Minibinder design against a Shewanella STAS domain-containing protein

Target sequence: MATFTQKDKVCHISGQLGQSDVIDLWPKKESLLAPDTQVLELSLLEFSDSAGVAFLFELASLVANKGQKLVLKAPANQLRKLIQLYDLKDFFVKEVI

Starting binder sequence: MSEEERERILRRARSHGLAYAIFQERIRRSKGGPPELEARLARRAGEVRREAMREAAELLASQ

Predicted structure:
């Protein structure tokens, strides 16, 4: 199960974000990120699949309704490939670091 | 075909299906029609799901 750790405007996501995790997290999706979140730090997200990528997009969209786009920091290769597969890069600010 | 490969194919199909459902739910929430980028993503998610379902159907037909 993924764990969300908020540090100022950066939310660190760790663990696994697969189909069953998304189902379990879906009811609380509006409370996982602080309203002023600007960065998702992903270096400790060990696993994600297509459901996980779609869920990150859902979270980014909830924040975008407040005029912000999220930066994805340090996504693993698996997640990068999924972002490319779904053509999602236009919905995130490009990773700077 | 190994049991592990069969499970991988079916798990992949389920994962893409949930992703598709999430994108479709966003379109449903977009009153008056979805933004162009979200409509493009919904179409892309549909393509990805169809490919995964074709792979799963081929697996089942080979049983």
């Amino acid at each position: 199960m993924a764990t969300f750790t908020q540090k100022d405007k950066v939310c660190h996501i760790s663990g696994q974000l697969g189909q069953s995790d998304v189902i379990d997290l879906w009811p609380k999706k509006e409370s996982l990120l602080a309203p002023d979140t600007q960065v998702l730090e992903l270096s400790l997200l060990e696993f994600s699949d297509s459901a996980g990528v779609a869920f990150l997009f859902e979270l980014a969209s909830l924040v975008a309704n407040k005029g912000q786009k999220l930066v994805l920091k340090a996504p693993a290769n698996q997640l990068r490939k999924l972002i490319q597969l779904y053509d999602l890069k236009d919905f995130f600010v490009k990773e700077v670091i | 075909m190994s049991e592990e490969e069969r499970e991988r194919i079916l798990r992949r199909a389920r994962s893409h299906g949930l992703a598709y459902a999430i994108f479709q739910e966003r379109i449903r929430r977009s009153k008056g029609g979805p933004p162009e980028l979200e409509a493009r993503l919904a179409r892309r998610a549909g393509e990805v799901r169809r490919e995964a379902m074709r792979e799963a159907a081929e697996l089942l037909a080979s049983q």

All structures and effects on binding described here are predicted by computation, not measured.

1. The first candidate changes binder Ile22 to Val in helix 1 and Glu38 to Pro in helix 2. It ranks far below the starting design, which remains the incumbent. Originally, Ile22 rests against target Trp26 and Ala54, and Glu38 against target Phe91; the candidate cannot be placed reliably on the target. Valine may leave a gap and proline may disturb the helix, but their effects are not separated.

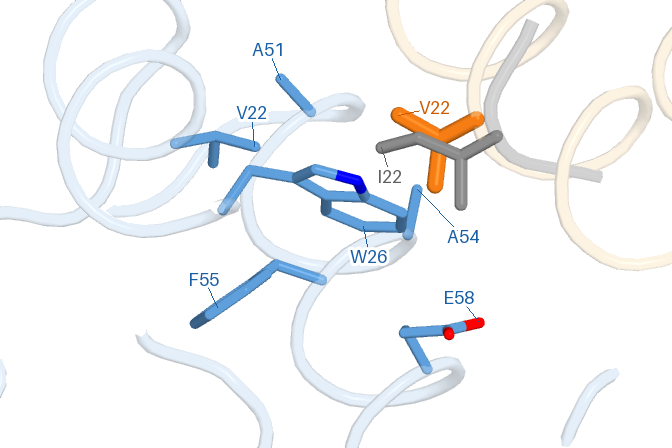
Ile22 to Val near target Trp26 and Ala54, with the old side chain in gray, the new one in orange and target residues in blue. Throughout, dashed lines are the polar contacts of just the one model drawn; a bond that most other predictions lack is treated as absent in the text.

2. Changing Ala45 to Gln, in binder helix 2, is expected to hurt greatly. The alanine lies against target Tyr86, and with glutamine no dependable complex emerges. A space suited to a methyl group probably cannot take a longer, polar side chain.

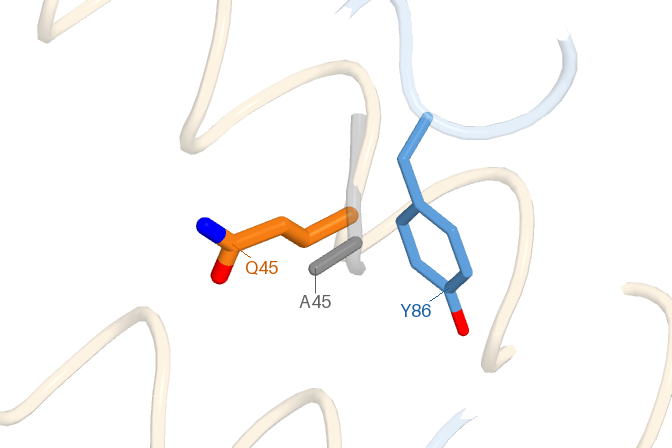
Ala45 to Gln beside target Tyr86.

3. Leu18 to Trp and Phe23 to Tyr, both in binder helix 1, are together computed to be very unfavorable. In the incumbent, Leu18 meets target Gln19, Val22, Ile23 and Ala51, while Phe23 sits among target Ala54, Phe57, Tyr86 and Leu88. The new contacts are uncertain. Tryptophan may be too bulky, or the tyrosine hydroxyl poorly suited to largely nonpolar surroundings.

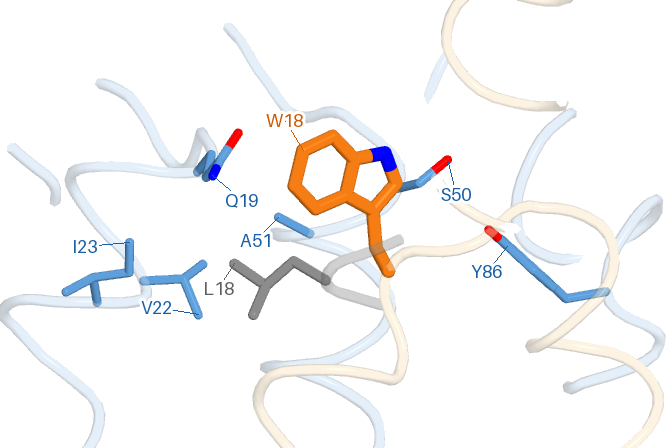
Leu18 to Trp with target Gln19, Val22, Ile23 and Ala51.

4. This candidate combines Ser15 to Pro, Ile22 to Val and Arg26 to Pro in binder helix 1, and the modelled interface deteriorates sharply. Ser15 normally hydrogen-bonds to target Asp49 and the backbone of Ser50 and Ala51, while Arg26 leans on target Phe57 and Ser61. No reliable arrangement remains, plausibly because the prolines, which lack a backbone amide hydrogen, disrupt the helix.

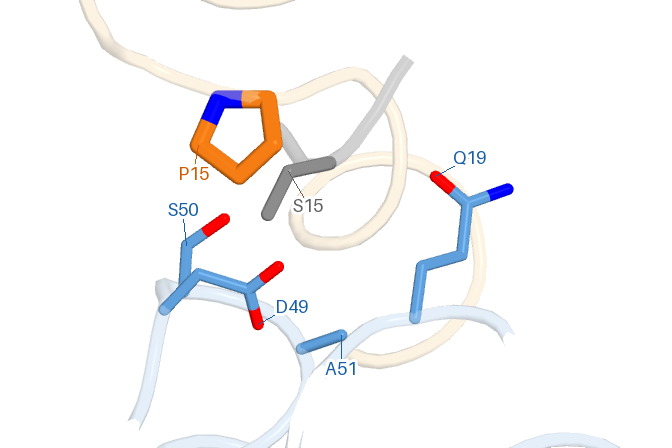
Ser15 to Pro near target Asp49, Ser50 and Ala51.

5. With Leu18 to Gln in helix 1 and Arg44 to Gln in helix 2, the binder ranks much lower. The incumbent's Arg44 hydrogen-bonds to the backbone of target Leu85 and lies along target Tyr86. The candidate's position is unclear, but glutamine may be too short at 44, or too polar at 18 for target Val22 and Ile23.

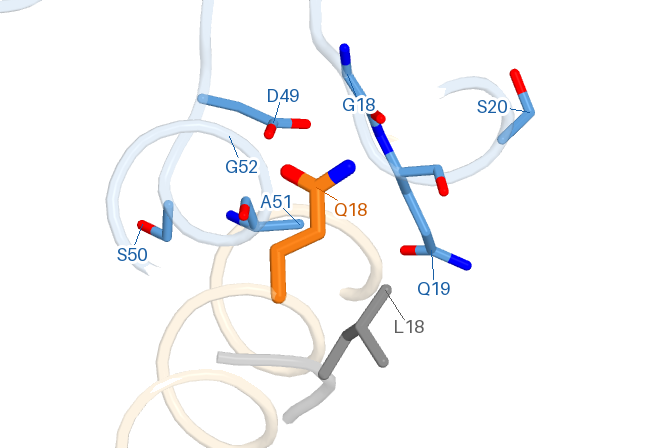
Leu18 to Gln, overlaid on the earlier design's pose, near target Gln19, Asp49 and Ala51.

6. On its own, Ile22 to Tyr in binder helix 1 is computed to be strongly unfavorable. Isoleucine fits against target Trp26 and Ala54, whereas tyrosine yields no trustworthy placement. The site probably prefers a compact aliphatic group to a long ring with a polar tip.

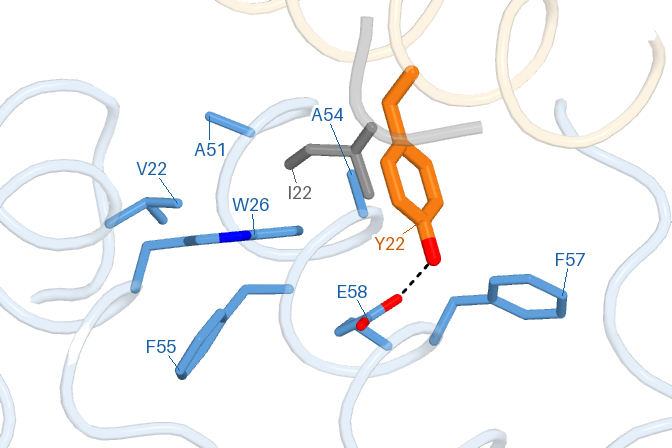
Ile22 to Tyr among target Trp26, Ala54 and Glu58.

7. Pairing binder Leu18 to Tyr with Arg44 to Val is expected to hurt. Neither new residue can be assigned contacts with confidence. Valine cannot reproduce arginine's side-chain hydrogen bond to the backbone of target Leu85, and tyrosine may fit less well than leucine beside target Val22 and Ile23.

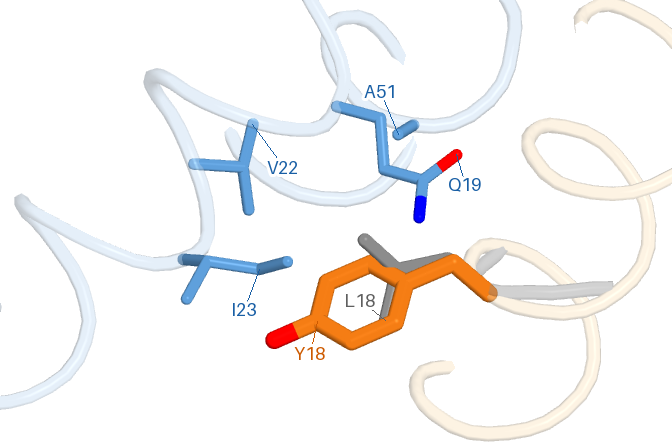
Leu18 to Tyr with target Gln19, Val22, Ile23 and Ala51.

8. The modelled interface deteriorates greatly with binder Phe23 to Ala. This removes the ring lodged among target Ala54, Phe57, Tyr86 and Leu88, and the binder loses its well-defined position. Since nothing else is replaced, filling this hydrophobic site appears to be important.

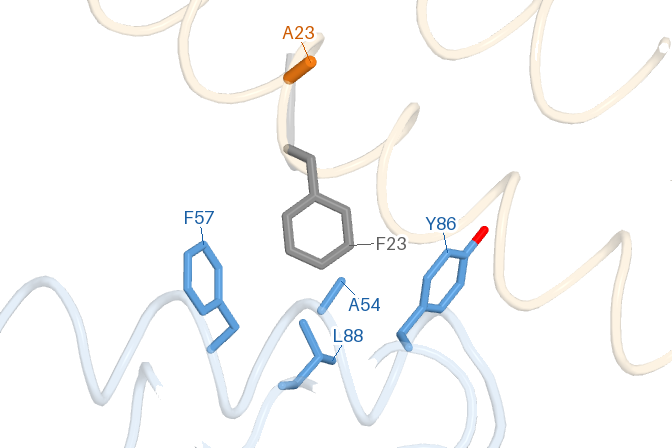
Phe23 to Ala among target Ala54, Phe57, Tyr86 and Leu88.

9. A candidate carrying Arg11 to Glu and His16 to Ile in binder helix 1 ranks far lower. Arg11 only grazes target Gln19, but His16 lies against target Ser50 and Tyr86 and hydrogen-bonds to both. The new complex is too uncertain to interpret. Isoleucine's side chain cannot make those bonds, though the charge reversal could also contribute.

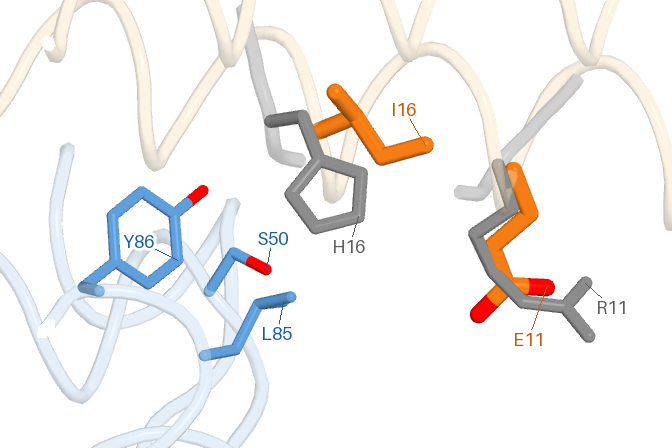
His16 to Ile and Arg11 to Glu, overlaid on the earlier design's pose, with target Ser50, Leu85 and Tyr86.

10. Arg44 to Phe, alone in binder helix 2, is expected to hurt severely. No convincing bound arrangement is found. A phenyl ring could in principle meet target Tyr86 as arginine does, but it cannot donate a hydrogen bond to the backbone of target Leu85. Arginine's polar tip or flexible reach therefore seems to matter.

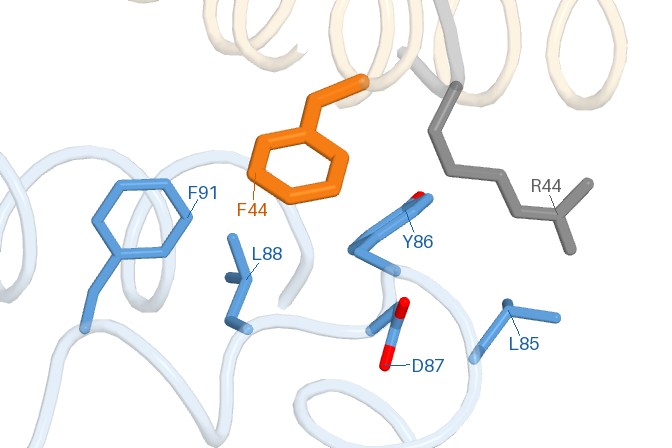
Arg44 to Phe near target Leu85, Tyr86 and Asp87.

11. Binder Ile22 to Val together with Arg40 to Met is computed to be highly unfavorable. From helix 2, Arg40 forms salt bridges with target Asp87 and Asp90, which neutral methionine cannot do. With the candidate's placement unresolved, the cause could be the lost charge, less coverage of target Trp26 and Ala54 by valine, or both.

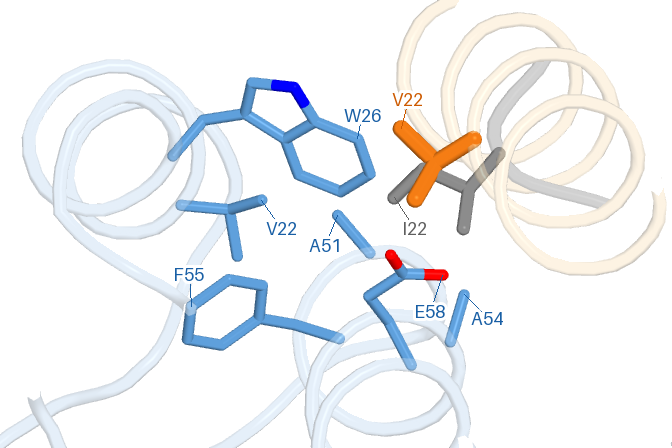
Ile22 to Val, overlaid on the earlier design's pose, near target Trp26 and Ala54.

12. With Leu37 to Phe and Glu38 to Ala in binder helix 2, the modelled interface improves greatly, and this candidate becomes the incumbent. Both old residues touch target Phe91. Phe37 keeps that contact and also reaches target Phe57, while Ala38 has no stable partner. Binder Arg44 gains packing against target Leu85, although Ala19 loses target Tyr86, and the salt bridges from Arg29 to target Glu58 and Arg40 to target Asp90 disappear. Added aromatic packing may outweigh these losses, and alanine's preference for helices may contribute.

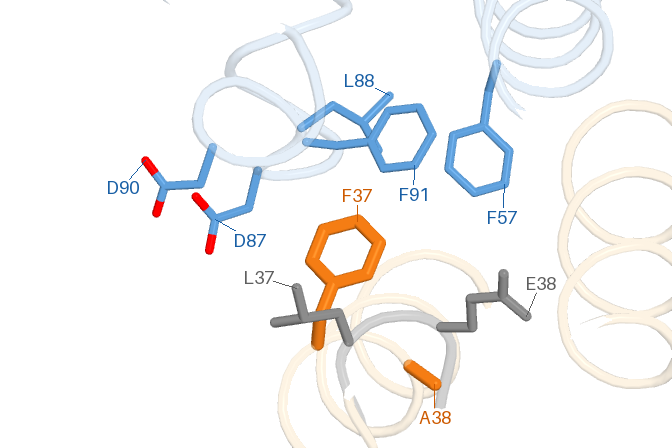
Leu37 to Phe and Glu38 to Ala with target Phe57, Leu88 and Phe91.

13. Adding Arg40 to Ser and Leu41 to Gln in binder helix 2 gives a much lower-ranking candidate. In the incumbent, Arg40 pairs with target Asp87, and Leu41 covers target Phe57 and Leu88. The new geometry is unreliable, but losing a salt bridge and setting an amide against a nonpolar patch are both plausible costs.

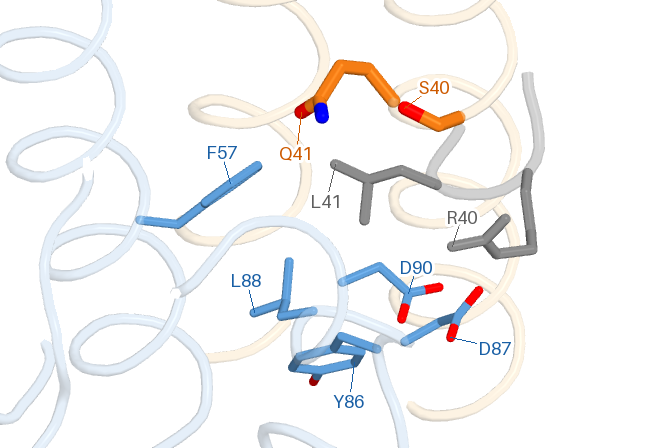
Leu41 to Gln and Arg40 to Ser with target Phe57, Asp87 and Leu88.

14. Binder Ile22 to Val and Phe37 to Met are jointly expected to hurt a great deal. Valine retains target Trp26 and Ala54, but methionine holds neither of the ring's partners, target Phe57 and Phe91. The salt bridges to target Glu58 and Asp90 return without rescuing the design. Lost aromatic packing is a likely cause, although valine may share the blame.

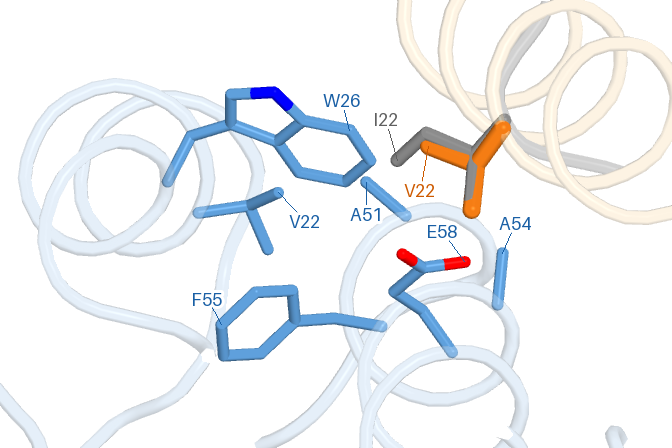
Ile22 to Val near target Trp26, Ala54 and Glu58.

15. Pro34 to Arg, in a binder loop, is computed to be favorable and is carried forward. Proline has no lasting contact with the target, whereas arginine lies against target Phe91, and binder Phe37 now also meets target Leu88. The long side chain seems to extend the packing around this hydrophobic patch; no new salt bridge appears.

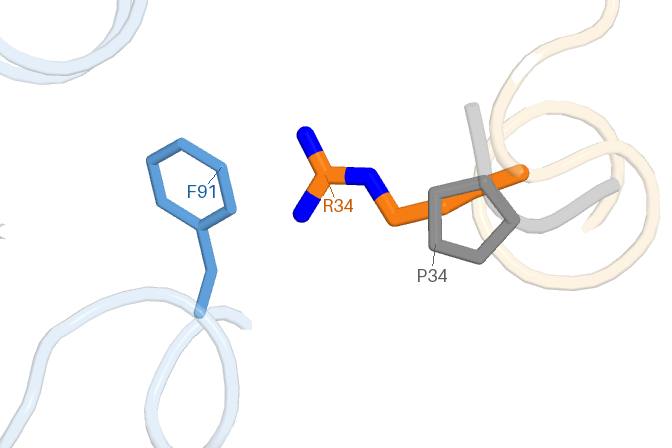
Pro34 to Arg beside target Phe91.

16. Ser15 to Ala in binder helix 1, combined with Leu41 to Phe in helix 2, ranks far below the incumbent. Ala15 still touches target Asp49 but gives up serine's hydrogen bonds. Phe41 keeps target Phe57 and Leu88 and adds Asp87 and Phe91, while binder Phe37 loses target Phe57 and Leu88. The two binder rings may compete for the same surface.

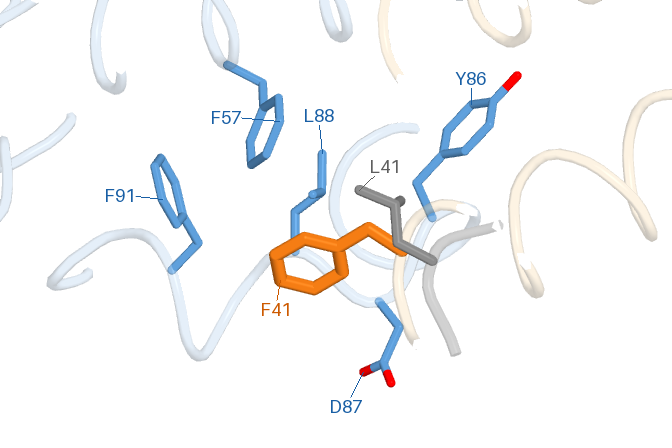
Leu41 to Phe among target Phe57, Asp87, Leu88 and Phe91.

17. When binder Leu41 to Phe is the only replacement, the modelled interface deteriorates severely. Phe41 again spreads across the patch, and Phe37 again parts from target Phe57 and Leu88. Binder Leu18 also loses target Val22, and Arg34 approaches the like-charged target Lys69. This replacement suffices for a large loss, probably by crowding out its neighbor.

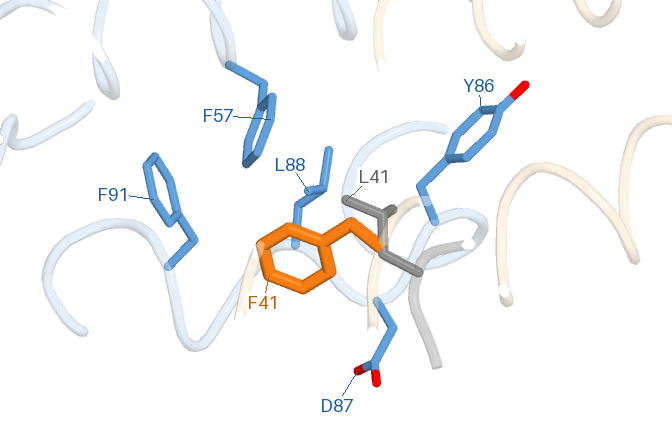
Leu41 to Phe with target Phe57, Tyr86, Leu88 and Phe91.

18. Ser15 to Ala and His16 to Asp in binder helix 1, with Ala56 to Val in helix 2, are expected to help, and all three enter the incumbent. Ala15 stays against target Asp49 without serine's hydrogen bonds. Asp16 hydrogen-bonds to target Ser50, as histidine does, but not to target Tyr86. Position 56 has no persistent target contact before or after, and binder Arg14 gains one with target Gln19. These contacts do not readily explain the gain, and no single replacement can be credited.

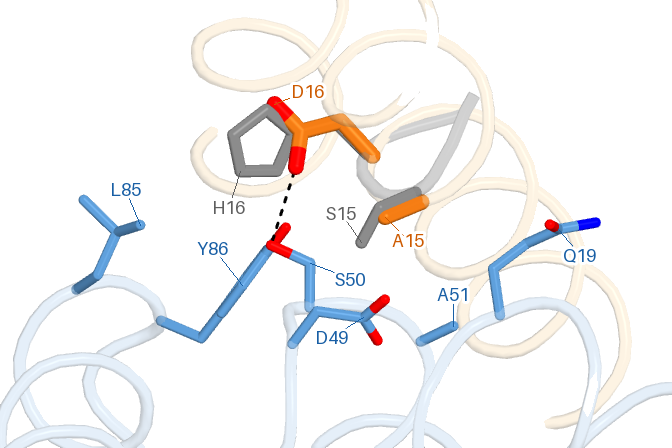
Ser15 to Ala and His16 to Asp with target Gln19, Asp49, Ser50 and Tyr86.

19. Binder Asp16 to His with Phe23 to Ala is computed to be very unfavorable. The candidate exchanges the aspartate bonded to target Ser50, removes the ring among target Ala54, Phe57, Tyr86 and Leu88, and has no dependable placement. The missing ring is the likelier cause, given its effect alone in candidate 8.

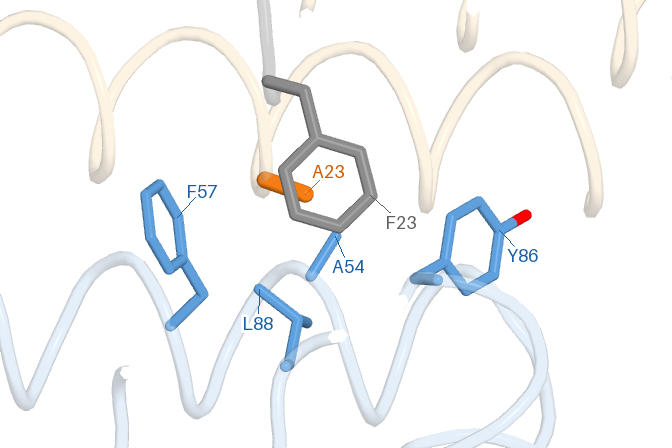
Phe23 to Ala, overlaid on the earlier design's pose, among target Ala54, Phe57, Tyr86 and Leu88.

The best design overall is candidate 18, which ranks far higher than the start. It carries Ser15 to Ala, His16 to Asp, Pro34 to Arg, Leu37 to Phe, Glu38 to Ala and Ala56 to Val. Its interface is predicted with confidence, although binder Arg34 no longer makes steady contact with target Phe91.

Final binder sequence: MSEEERERILRRARADGLAYAIFQERIRRSKGGRPEFAARLARRAGEVRREAMREVAELLASQ

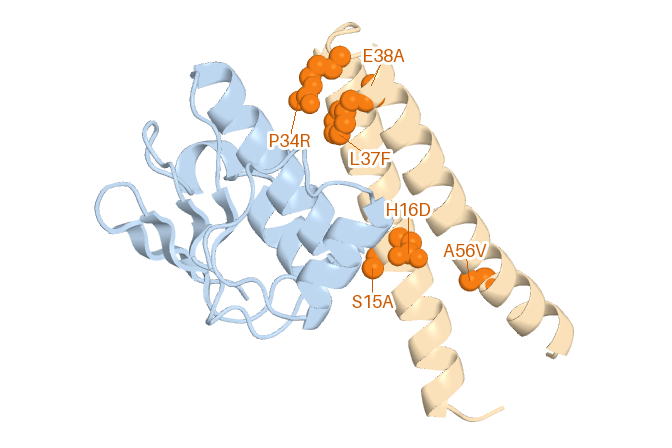
The whole final complex, with the target in pale blue, the binder in pale orange and side chains that differ from the start as orange spheres.

Against this target, the predictions favor a hydrophobic binder face with closely matched side-chain sizes. Phe23 fills the site formed by target Ala54, Phe57, Tyr86 and Leu88, and Phe37 spans target Phe57, Leu88 and Phe91, with leucine at 41 leaving it room. Binder Leu18 and Ile22 cover the region around target Val22, Ile23 and Trp26, while a small Ala45 fits against target Tyr86.

Among polar contacts, the predictions favor binder Arg44 reaching the backbone of target Leu85. With less certainty, since the evidence comes from combined replacements, they also favor Arg40 opposite target Asp87 and a hydrogen-bonding residue at 16 for target Ser50. The hydrogen bonds of binder Ser15 appear dispensable in the final context.

The clearest things to avoid in the binder are alanine at 23, tyrosine at 22, phenylalanine at 41 or 44, and glutamine at 45. Helical prolines, valine at 22 and replacements of Leu18 occur only in lower-ranking candidates, though none is tested alone.